A binder for this site on the PTS EIIA type-2 domain-containing protein from Devosia faces a mixed chemical problem. Hydrophobic side chains lie among charged groups and exposed loop backbone, so the binder must cover nonpolar surface while compensating the polar atoms that it takes out of water. Here the binder is a nanobody (VHH).

Target sequence: MNIAELLRPENVLVDLDASSKPQLLQQLAERAARATGLDQAAVFNGLSHRETLGSTGIGQGIAIPHSAPAGLATPFALLARTTRPVEFDAVDDRPVDLVFLLLSPADRTSHLKALSVVSRQLRSAGVTERLRRARTAAEMYAAMTGE

Starting nanobody: QVQLQESGGGLVQPGGSLRLSCAASGFTILYIQMYWVRQAPEKGLEWVSTILAELDITYYKDSVKGRFTVSRDNAKNTLYLQMNSLKPEDAAQYYCAKRFGNFDGKPYGPLDFDYRGQGTQVTVSS

Computed backbone of the complex, before any changes:
């Protein structure tokens, strides 16, 4: 499994404007619902519930919000860079400016494998620097997929 | 009822190894940020490591990096700390700990945990 199997180029957002963690999750849920046909409130509630178990802010300005909503047939991913850092209760207490949303079907094995691949890529040397320096969605996509 | 129970401590010589266990009940460790912390006599609580098991991510205090390894067994709901190349300065009461996420995003204090266990003693003879 690689990132290009999860992330489509049209699901890369360069300048997502959000002022708080709940607003960020709302905007992610809205975009995901539009792309997948899922109910937006159900997506938001799943993401919010997962965050209460322990923040998905993994440090160094990165978060990986995720959920396994009912009715999803294939994984959905969205990569976003925010216009300003958002407080996210991250493990290092730093605000987040890079977000990788993952929605998975109920298959827990493939869900955990996808999360492992995404987290490893976002911790790879130079990837976050390239994501932050990118001027276009295409540049962000290339940085995340390893062009 | 949330409970954390540490075990596996003991007396070792410098350079020795120990494996600590943290058995959890009342919640599933897979989805929770879990921590190893330690406290030497008459000293404050010191962070050792953090694990986000679902994301397969671990962090270590610099002084233990390369010597300590956190792992887990999800079926047993148990967190482990493998400690190799132990030094006298590693002697302490070791605790596993957890905290819930803050939905509004505001950070907790650096050692502000909701729960921790009773601890297990690690003694390194020099």
């Amino acid at each position: 499994m690689n990132i290009a199997e999860l992330l489509r180029p049209e699901n890369v957002l360069v300048d997502l404007d959000a002022s708080s963690k709940p607003q960020l999750l709302q905007q992610l849920a809205e975009r995901a619902a539009r792309a997948t046909g899922l109910d937006q409130a159900a997506v938001f509630n799943g993401l919010s519930h997962r965050e209460t178990l322990g923040s998905t802010g993994i440090g160094q300005g990165i978060a990986i919000p995720h959920s396994a909503p009912a009715g999803l047939a294939t994984p959905f991913a969205l990569l976003a860079r925010t216009t300003r850092p958002v407080e996210f209760d991250a493990v290092d207490d730093r605000p987040v400016d890079l977000v990788f949303l993952l929605l998975s079907p109920a298959d827990r094995t493939s869900h955990l494998k996808a999360l492992s691949v995404v987290s490893r890529q976002l911790r790879s040397a130079g990837v976050t620097e390239r994501l932050r320096r990118a001027r276009t969605a295409a540049e962000m996509y290339a940085a995340m997929t390893g062009e | 009822q949330v409970q954390l129970q540490e075990s596996g401590g003991g007396l070792v010589q410098p350079g020795g190894s120990l494996r600590l266990s943290c058995a959890a009940s009342g919640f599933t460790i897979l989805y929770i940020q879990m921590y190893w912390v330690r406290q030497a006599p008459e000293k404050g609580l010191e962070w050792v490591s953090t694990i986000l098991a679902e994301l397969d991510i671990t962090y270590y205090k610099d002084s233990v990096k390369g010597r300590f390894t956190v792992s887990r067994d999800n079926a047993k709901n148990t967190l482990y700390l493998q400690m190799n190349s132990l030094k006298p300065e590693d002697a302490a009461q070791y605790y596993c700990a957890k905290r819930f996420g803050n939905f509004d995003g505001k950070p907790y204090g650096p050692l502000d945990f909701d729960y921790r266990g009773q601890g297990t003693q690690v003694t390194v003879s020099s």

Residues are numbered sequentially along each chain, not by an antibody scheme. Each mutant is made from, and compared with, the best design so far, called the parent. All structures and mutational effects described here come from computation rather than laboratory measurement.

L55F, in CDR2, is predicted to bind more tightly than the starting nanobody. The leucine rests against target L115 and forms a backbone hydrogen bond with target S119. Phenylalanine keeps both interactions and also packs against target T56, I58, I64, H66 and S119, although binder I57 loses its contact with S119. The broad ring probably fills a largely nonpolar hollow that leucine only partly occupies. This mutant becomes the parent.

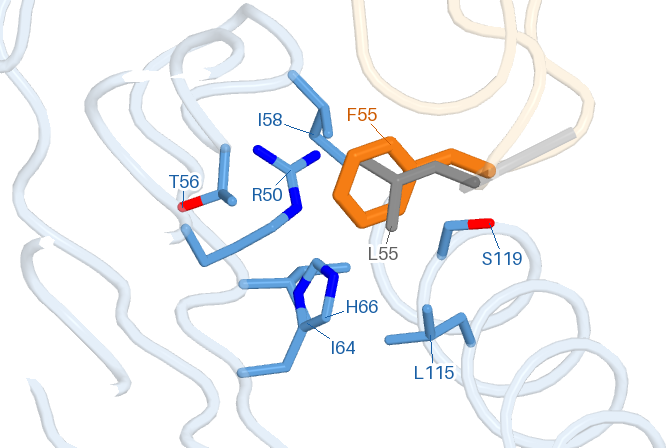
L55F is shown with the old side chain in gray, the new one in orange, and target R50, T56, I58, I64, H66, L115 and S119 in blue. Each close-up shows one of several predicted models, with close polar atoms joined by dashes; the description keeps to bonds found in a majority of the models.

D104N, in CDR3, ranks about level with the parent. Aspartate and asparagine alike only graze target K21 and P22. Despite the nearby lysine, the negative charge appears to contribute little at this position, and the parent is retained.

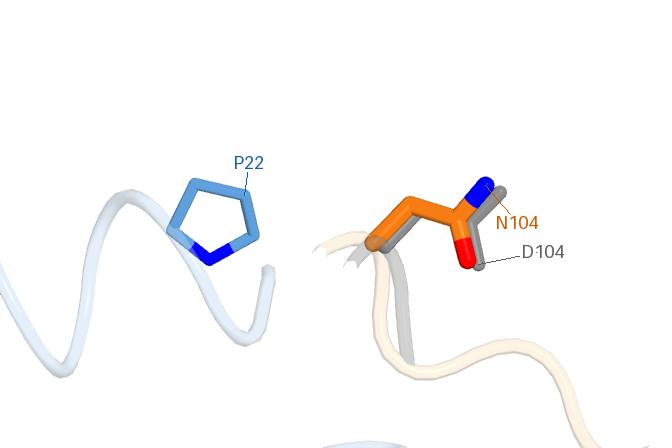
D104N is shown beside target P22.

The CDR1 mutation T28N is predicted to be harmless, but it brings no gain and is not kept. Neither residue makes a lasting contact with the target. Elsewhere, binder T50 gains contact with target V91 and binder E54 with target L112, while binder Q33 and F55 give up some of their interactions. These changes may offset one another.

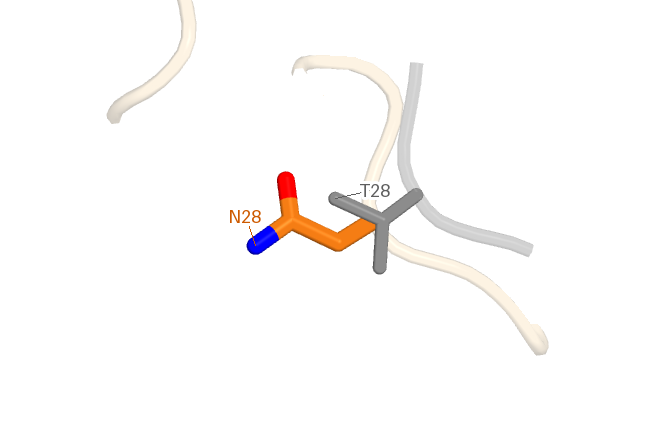
T28N is shown with no target residue close enough to draw.

G105Y, in CDR3, ranks lower than the parent. The glycine backbone hydrogen-bonds to the backbone of target F88 and D89, whereas tyrosine merely brushes target D89 and D93. Binder G101 and N102 also lose hydrogen bonds to target T52 and K21, respectively. Backbone pairing requires a close approach, which a bulky ring probably prevents, so glycine stays.

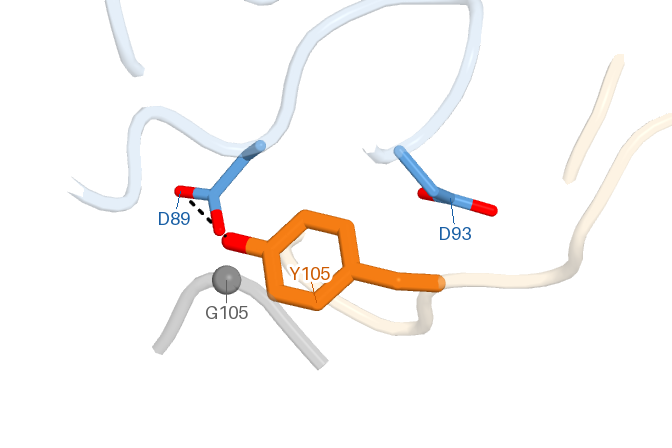
G105Y is shown near target D89 and D93, with the old binder laid onto the new pose.

With N102S, also in CDR3, predicted binding is essentially unchanged. Serine gives up the packing of asparagine against target D89 but preserves the backbone hydrogen bonds to target K21 and D89. The main chain seems to do the important work here. The parent keeps its asparagine.

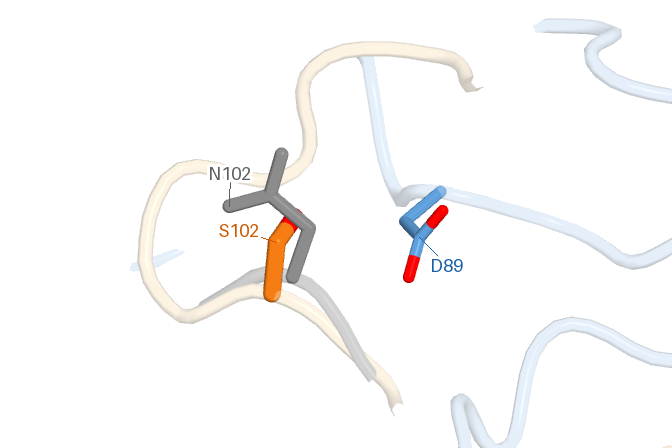
N102S is shown beside target D89.

Q33F, in CDR1, is predicted to be harmful. Both side chains contact target V91, but with phenylalanine the nanobody shifts on the target. Binder F103 now reaches V91, while binder L52 loses target I58 and V91 and binder I32 loses target L53. The rigid ring may be too large to fit without displacing its neighbors, and the mutation is dropped.

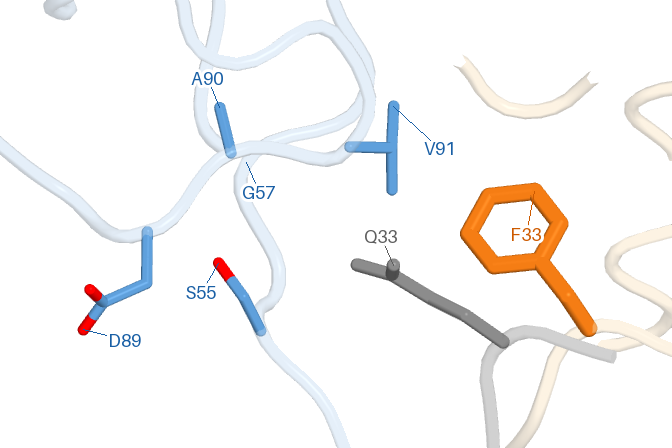
Q33F is shown with target S55, G57, D89, A90 and V91.

The CDR3 mutant R99L is predicted to bind more weakly. Arginine forms a salt bridge with target D93, whereas the shorter, uncharged leucine finds no consistent partner. The binding orientation changes, and contacts from binder I32, G101 and N102 to target L53, T52 and K21, respectively, disappear. The salt bridge plausibly helps to position the loop, and R99 is retained.

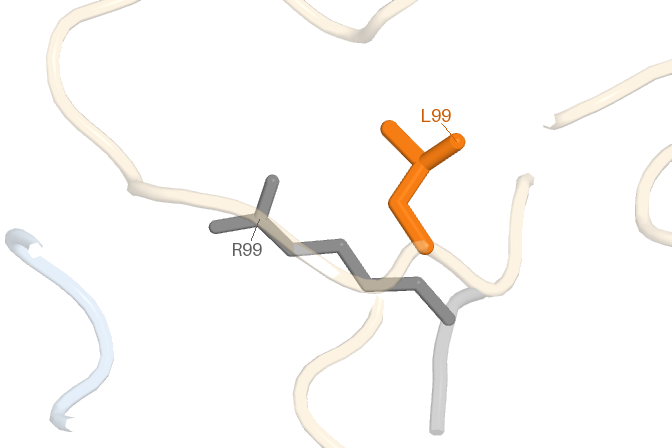
R99L is shown with the old binder laid onto the new pose and no target residue close enough to draw.

F55H, back in CDR2, ranks far below the parent. Of the target surface covered by phenylalanine, histidine retains only I58 and L115, and the backbone hydrogen bond to target S119 is lost. Farther away, binder N102 lets go of target D89. Histidine is aromatic, but it is smaller and more polar than phenylalanine and costs more to remove from water. Taken with the leucine result, this suggests that the hollow favors size and hydrophobicity together. F55 stays.

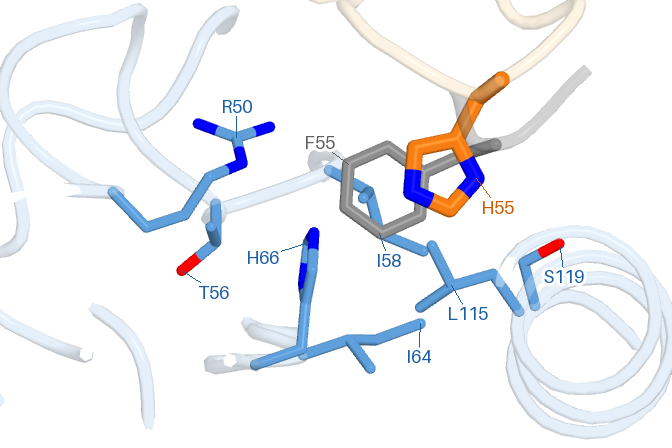
F55H is shown among target R50, T56, I58, I64, H66, L115 and S119.

Q33P, in CDR1, is predicted to be neutral. Proline maintains the contact with target V91 and adds one with target G54. Since this compact residue is tolerated and phenylalanine is not, fit may matter more here than the glutamine amide, at least in this parent. The mutation is not carried forward.

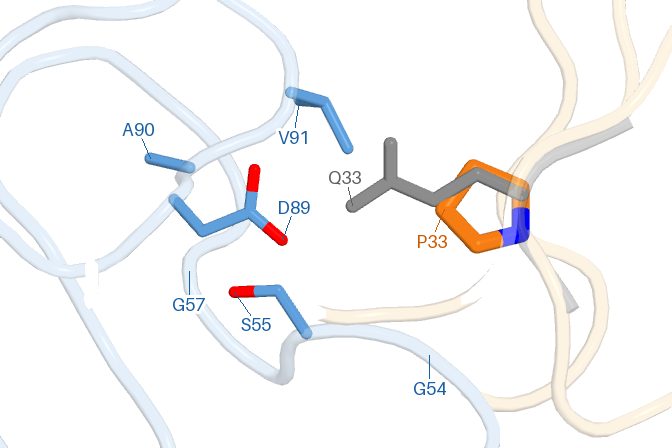
Q33P is shown with target G54, S55, G57, D89, A90 and V91.

P107K, in CDR3, leaves the ranking much as it was. Proline lies against target D93, while lysine instead forms a salt bridge with target E87. At the same time, binder G105 loses its backbone hydrogen bond to target D89. The new charge pair may only repay what is lost, and the parent is unchanged.

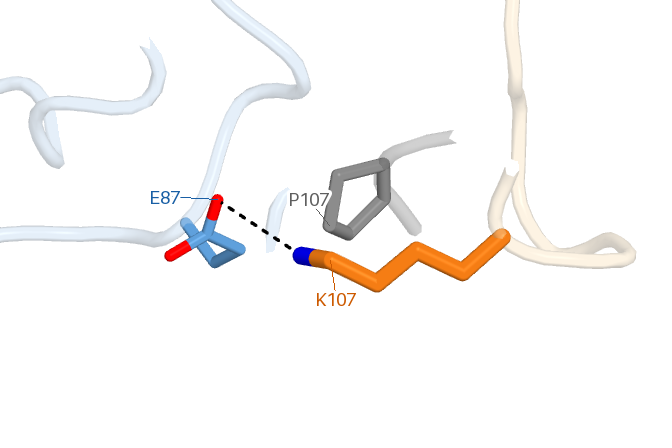
P107K is shown near target E87, with the old binder laid onto the new pose.

L30A, in CDR1, is predicted to be very harmful. Leucine packs against target L112, which the methyl group of alanine does not reach. Binder Q33 also loses target V91, and binder F55 loses its contact with target T56 and its hydrogen bond to target S119. The leucine pair probably both buries nonpolar surface and steadies the surrounding interface, so L30 is kept.

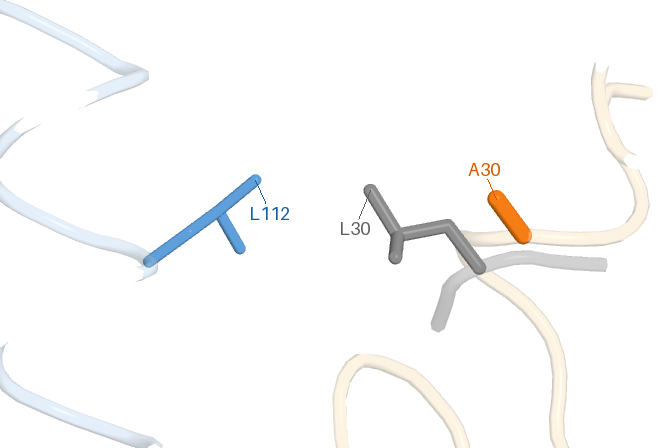
L30A is shown beside target L112.

The CDR3 mutant F103L ranks higher than the parent. Phenylalanine contacts target P22, L25 and S48, whereas leucine settles against target S48 and T52. Other interactions appear as well: binder Y35 meets target V91, binder I57 regains target S119, and binder Y108 forms a backbone hydrogen bond with target D93. A smaller hydrophobic residue may let the whole nanobody seat more closely. The parent is now L55F+F103L.

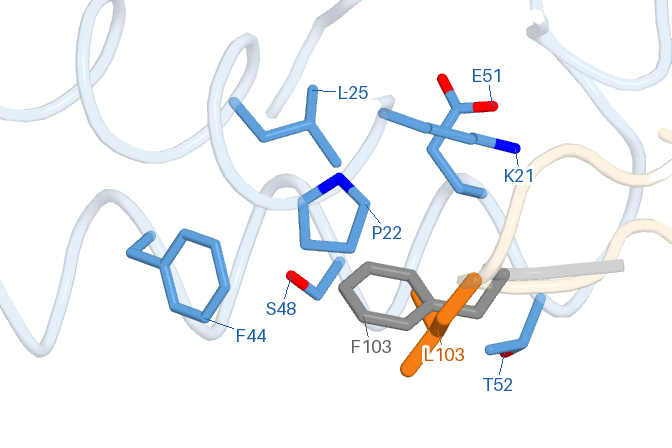
F103L is shown with target K21, P22, L25, F44, S48, E51 and T52.

I32G, in CDR1, is predicted to bind much more tightly. Isoleucine packs against target L53, while glycine only skims target R50, L53 and G54, so the local contacts alone do not explain the gain. With the side chain gone, however, binder F100 packs against target L53 and binder K98 hydrogen-bonds to its backbone, although binder Y35 loses target V91. The isoleucine seems to have stood in the way of better interactions than its own. The parent becomes L55F+F103L+I32G.

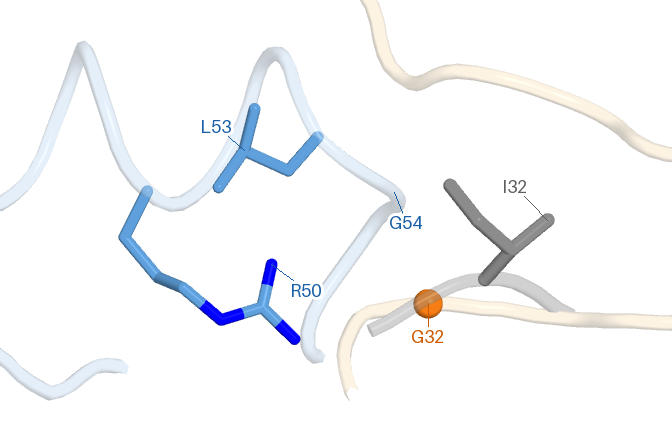
I32G is shown with target R50, L53 and G54.

For G101T, in CDR3, the prediction is weaker binding. Threonine touches target G54 and D89 and hydrogen-bonds to the latter, and binder R99 gains a salt bridge to the same aspartate. In exchange, the backbone pairing of glycine with target T52 is lost, along with the hold of binder N102 on target K21 and D89. The added contacts apparently cannot make up for the disrupted backbone network, and G101 remains.

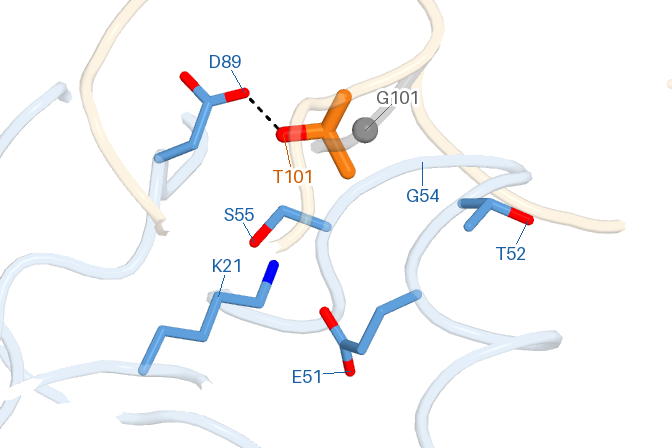
G101T is shown with target K21, E51, T52, G54, S55 and D89.

Y108E, farther along CDR3, ranks about the same as the parent. Tyrosine lies against target D89 and makes a backbone hydrogen bond to target D93. Glutamate instead brings a negative charge close to that of D89. Binder R99 loses its salt bridge with target D93, while binder N102 gains a hydrogen bond to target D89. These mostly unfavorable changes do not readily explain the neutral result. The mutation is not adopted.

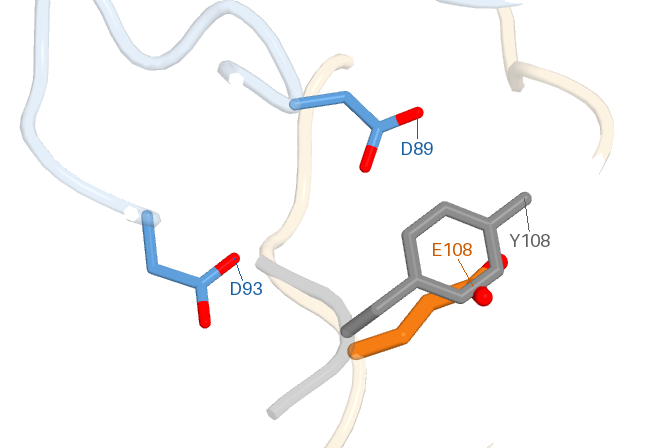
Y108E is shown near target D89 and D93.

G32R, in CDR1, is predicted to bind far more weakly. Unlike glycine, arginine packs against target L53 and hydrogen-bonds to its backbone, but binder F100 and K98 lose their corresponding interactions with that residue. Arginine and isoleucine differ greatly in chemistry, yet both rank far below glycine, which points to bulk as the likely problem. Glycine is retained.

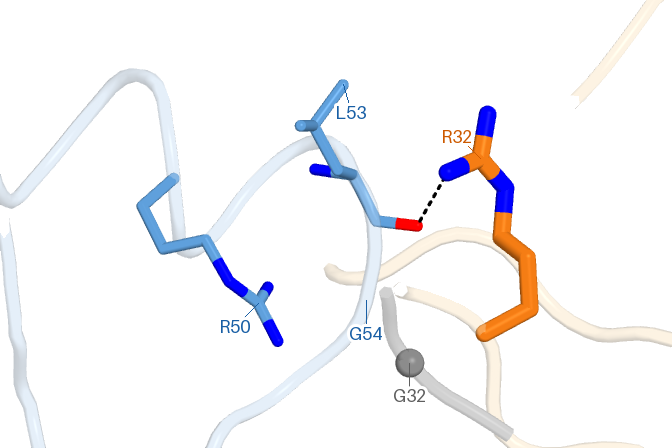
G32R is shown with target R50, L53 and G54.

The best design of the series is therefore L55F+F103L+I32G. It ranks far higher than the starting nanobody, and its interface is predicted with confidence.

Final sequence: QVQLQESGGGLVQPGGSLRLSCAASGFTILYGQMYWVRQAPEKGLEWVSTILAEFDITYYKDSVKGRFTVSRDNAKNTLYLQMNSLKPEDAAQYYCAKRFGNLDGKPYGPLDFDYRGQGTQVTVSS

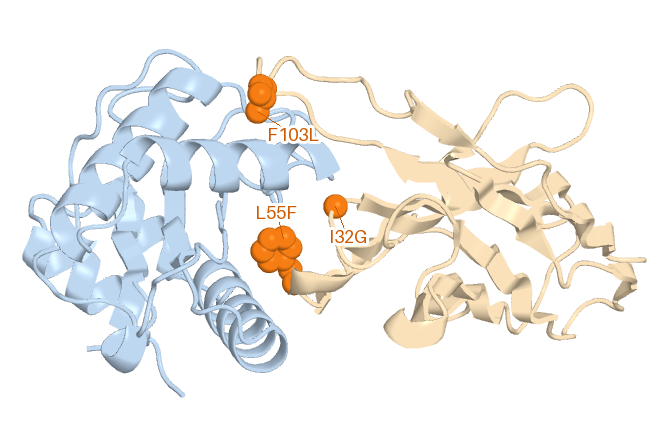
The final complex is shown with the target in pale blue, the binder in pale orange, and the side chains that differ from the start as orange spheres.

The predictions favor a binder that anchors itself on this target with well-sized hydrophobic groups. Binder position 55 does best with a large nonpolar ring against target I58, I64, H66 and L115, and position 30 with a side chain such as leucine that can reach target L112. At position 103, leucine against target S48 and T52 is preferred to phenylalanine. The charge with the clearest support is binder R99, paired with target D93.

Elsewhere the predictions favor leaving room. Glycine at binder position 32 appears to let K98 and F100 engage target L53, while glycines at 101 and 105 pair their backbones with target T52, F88 and D89. Binder positions 28, 102, 104, 107 and 108 tolerate the substitutions tried without benefiting, as does position 33 with proline. The changes to avoid are added bulk at 32, 101 or 105, a large ring at 33, a smaller or more polar residue at 55, truncation at 30, and an uncharged replacement such as leucine at 99.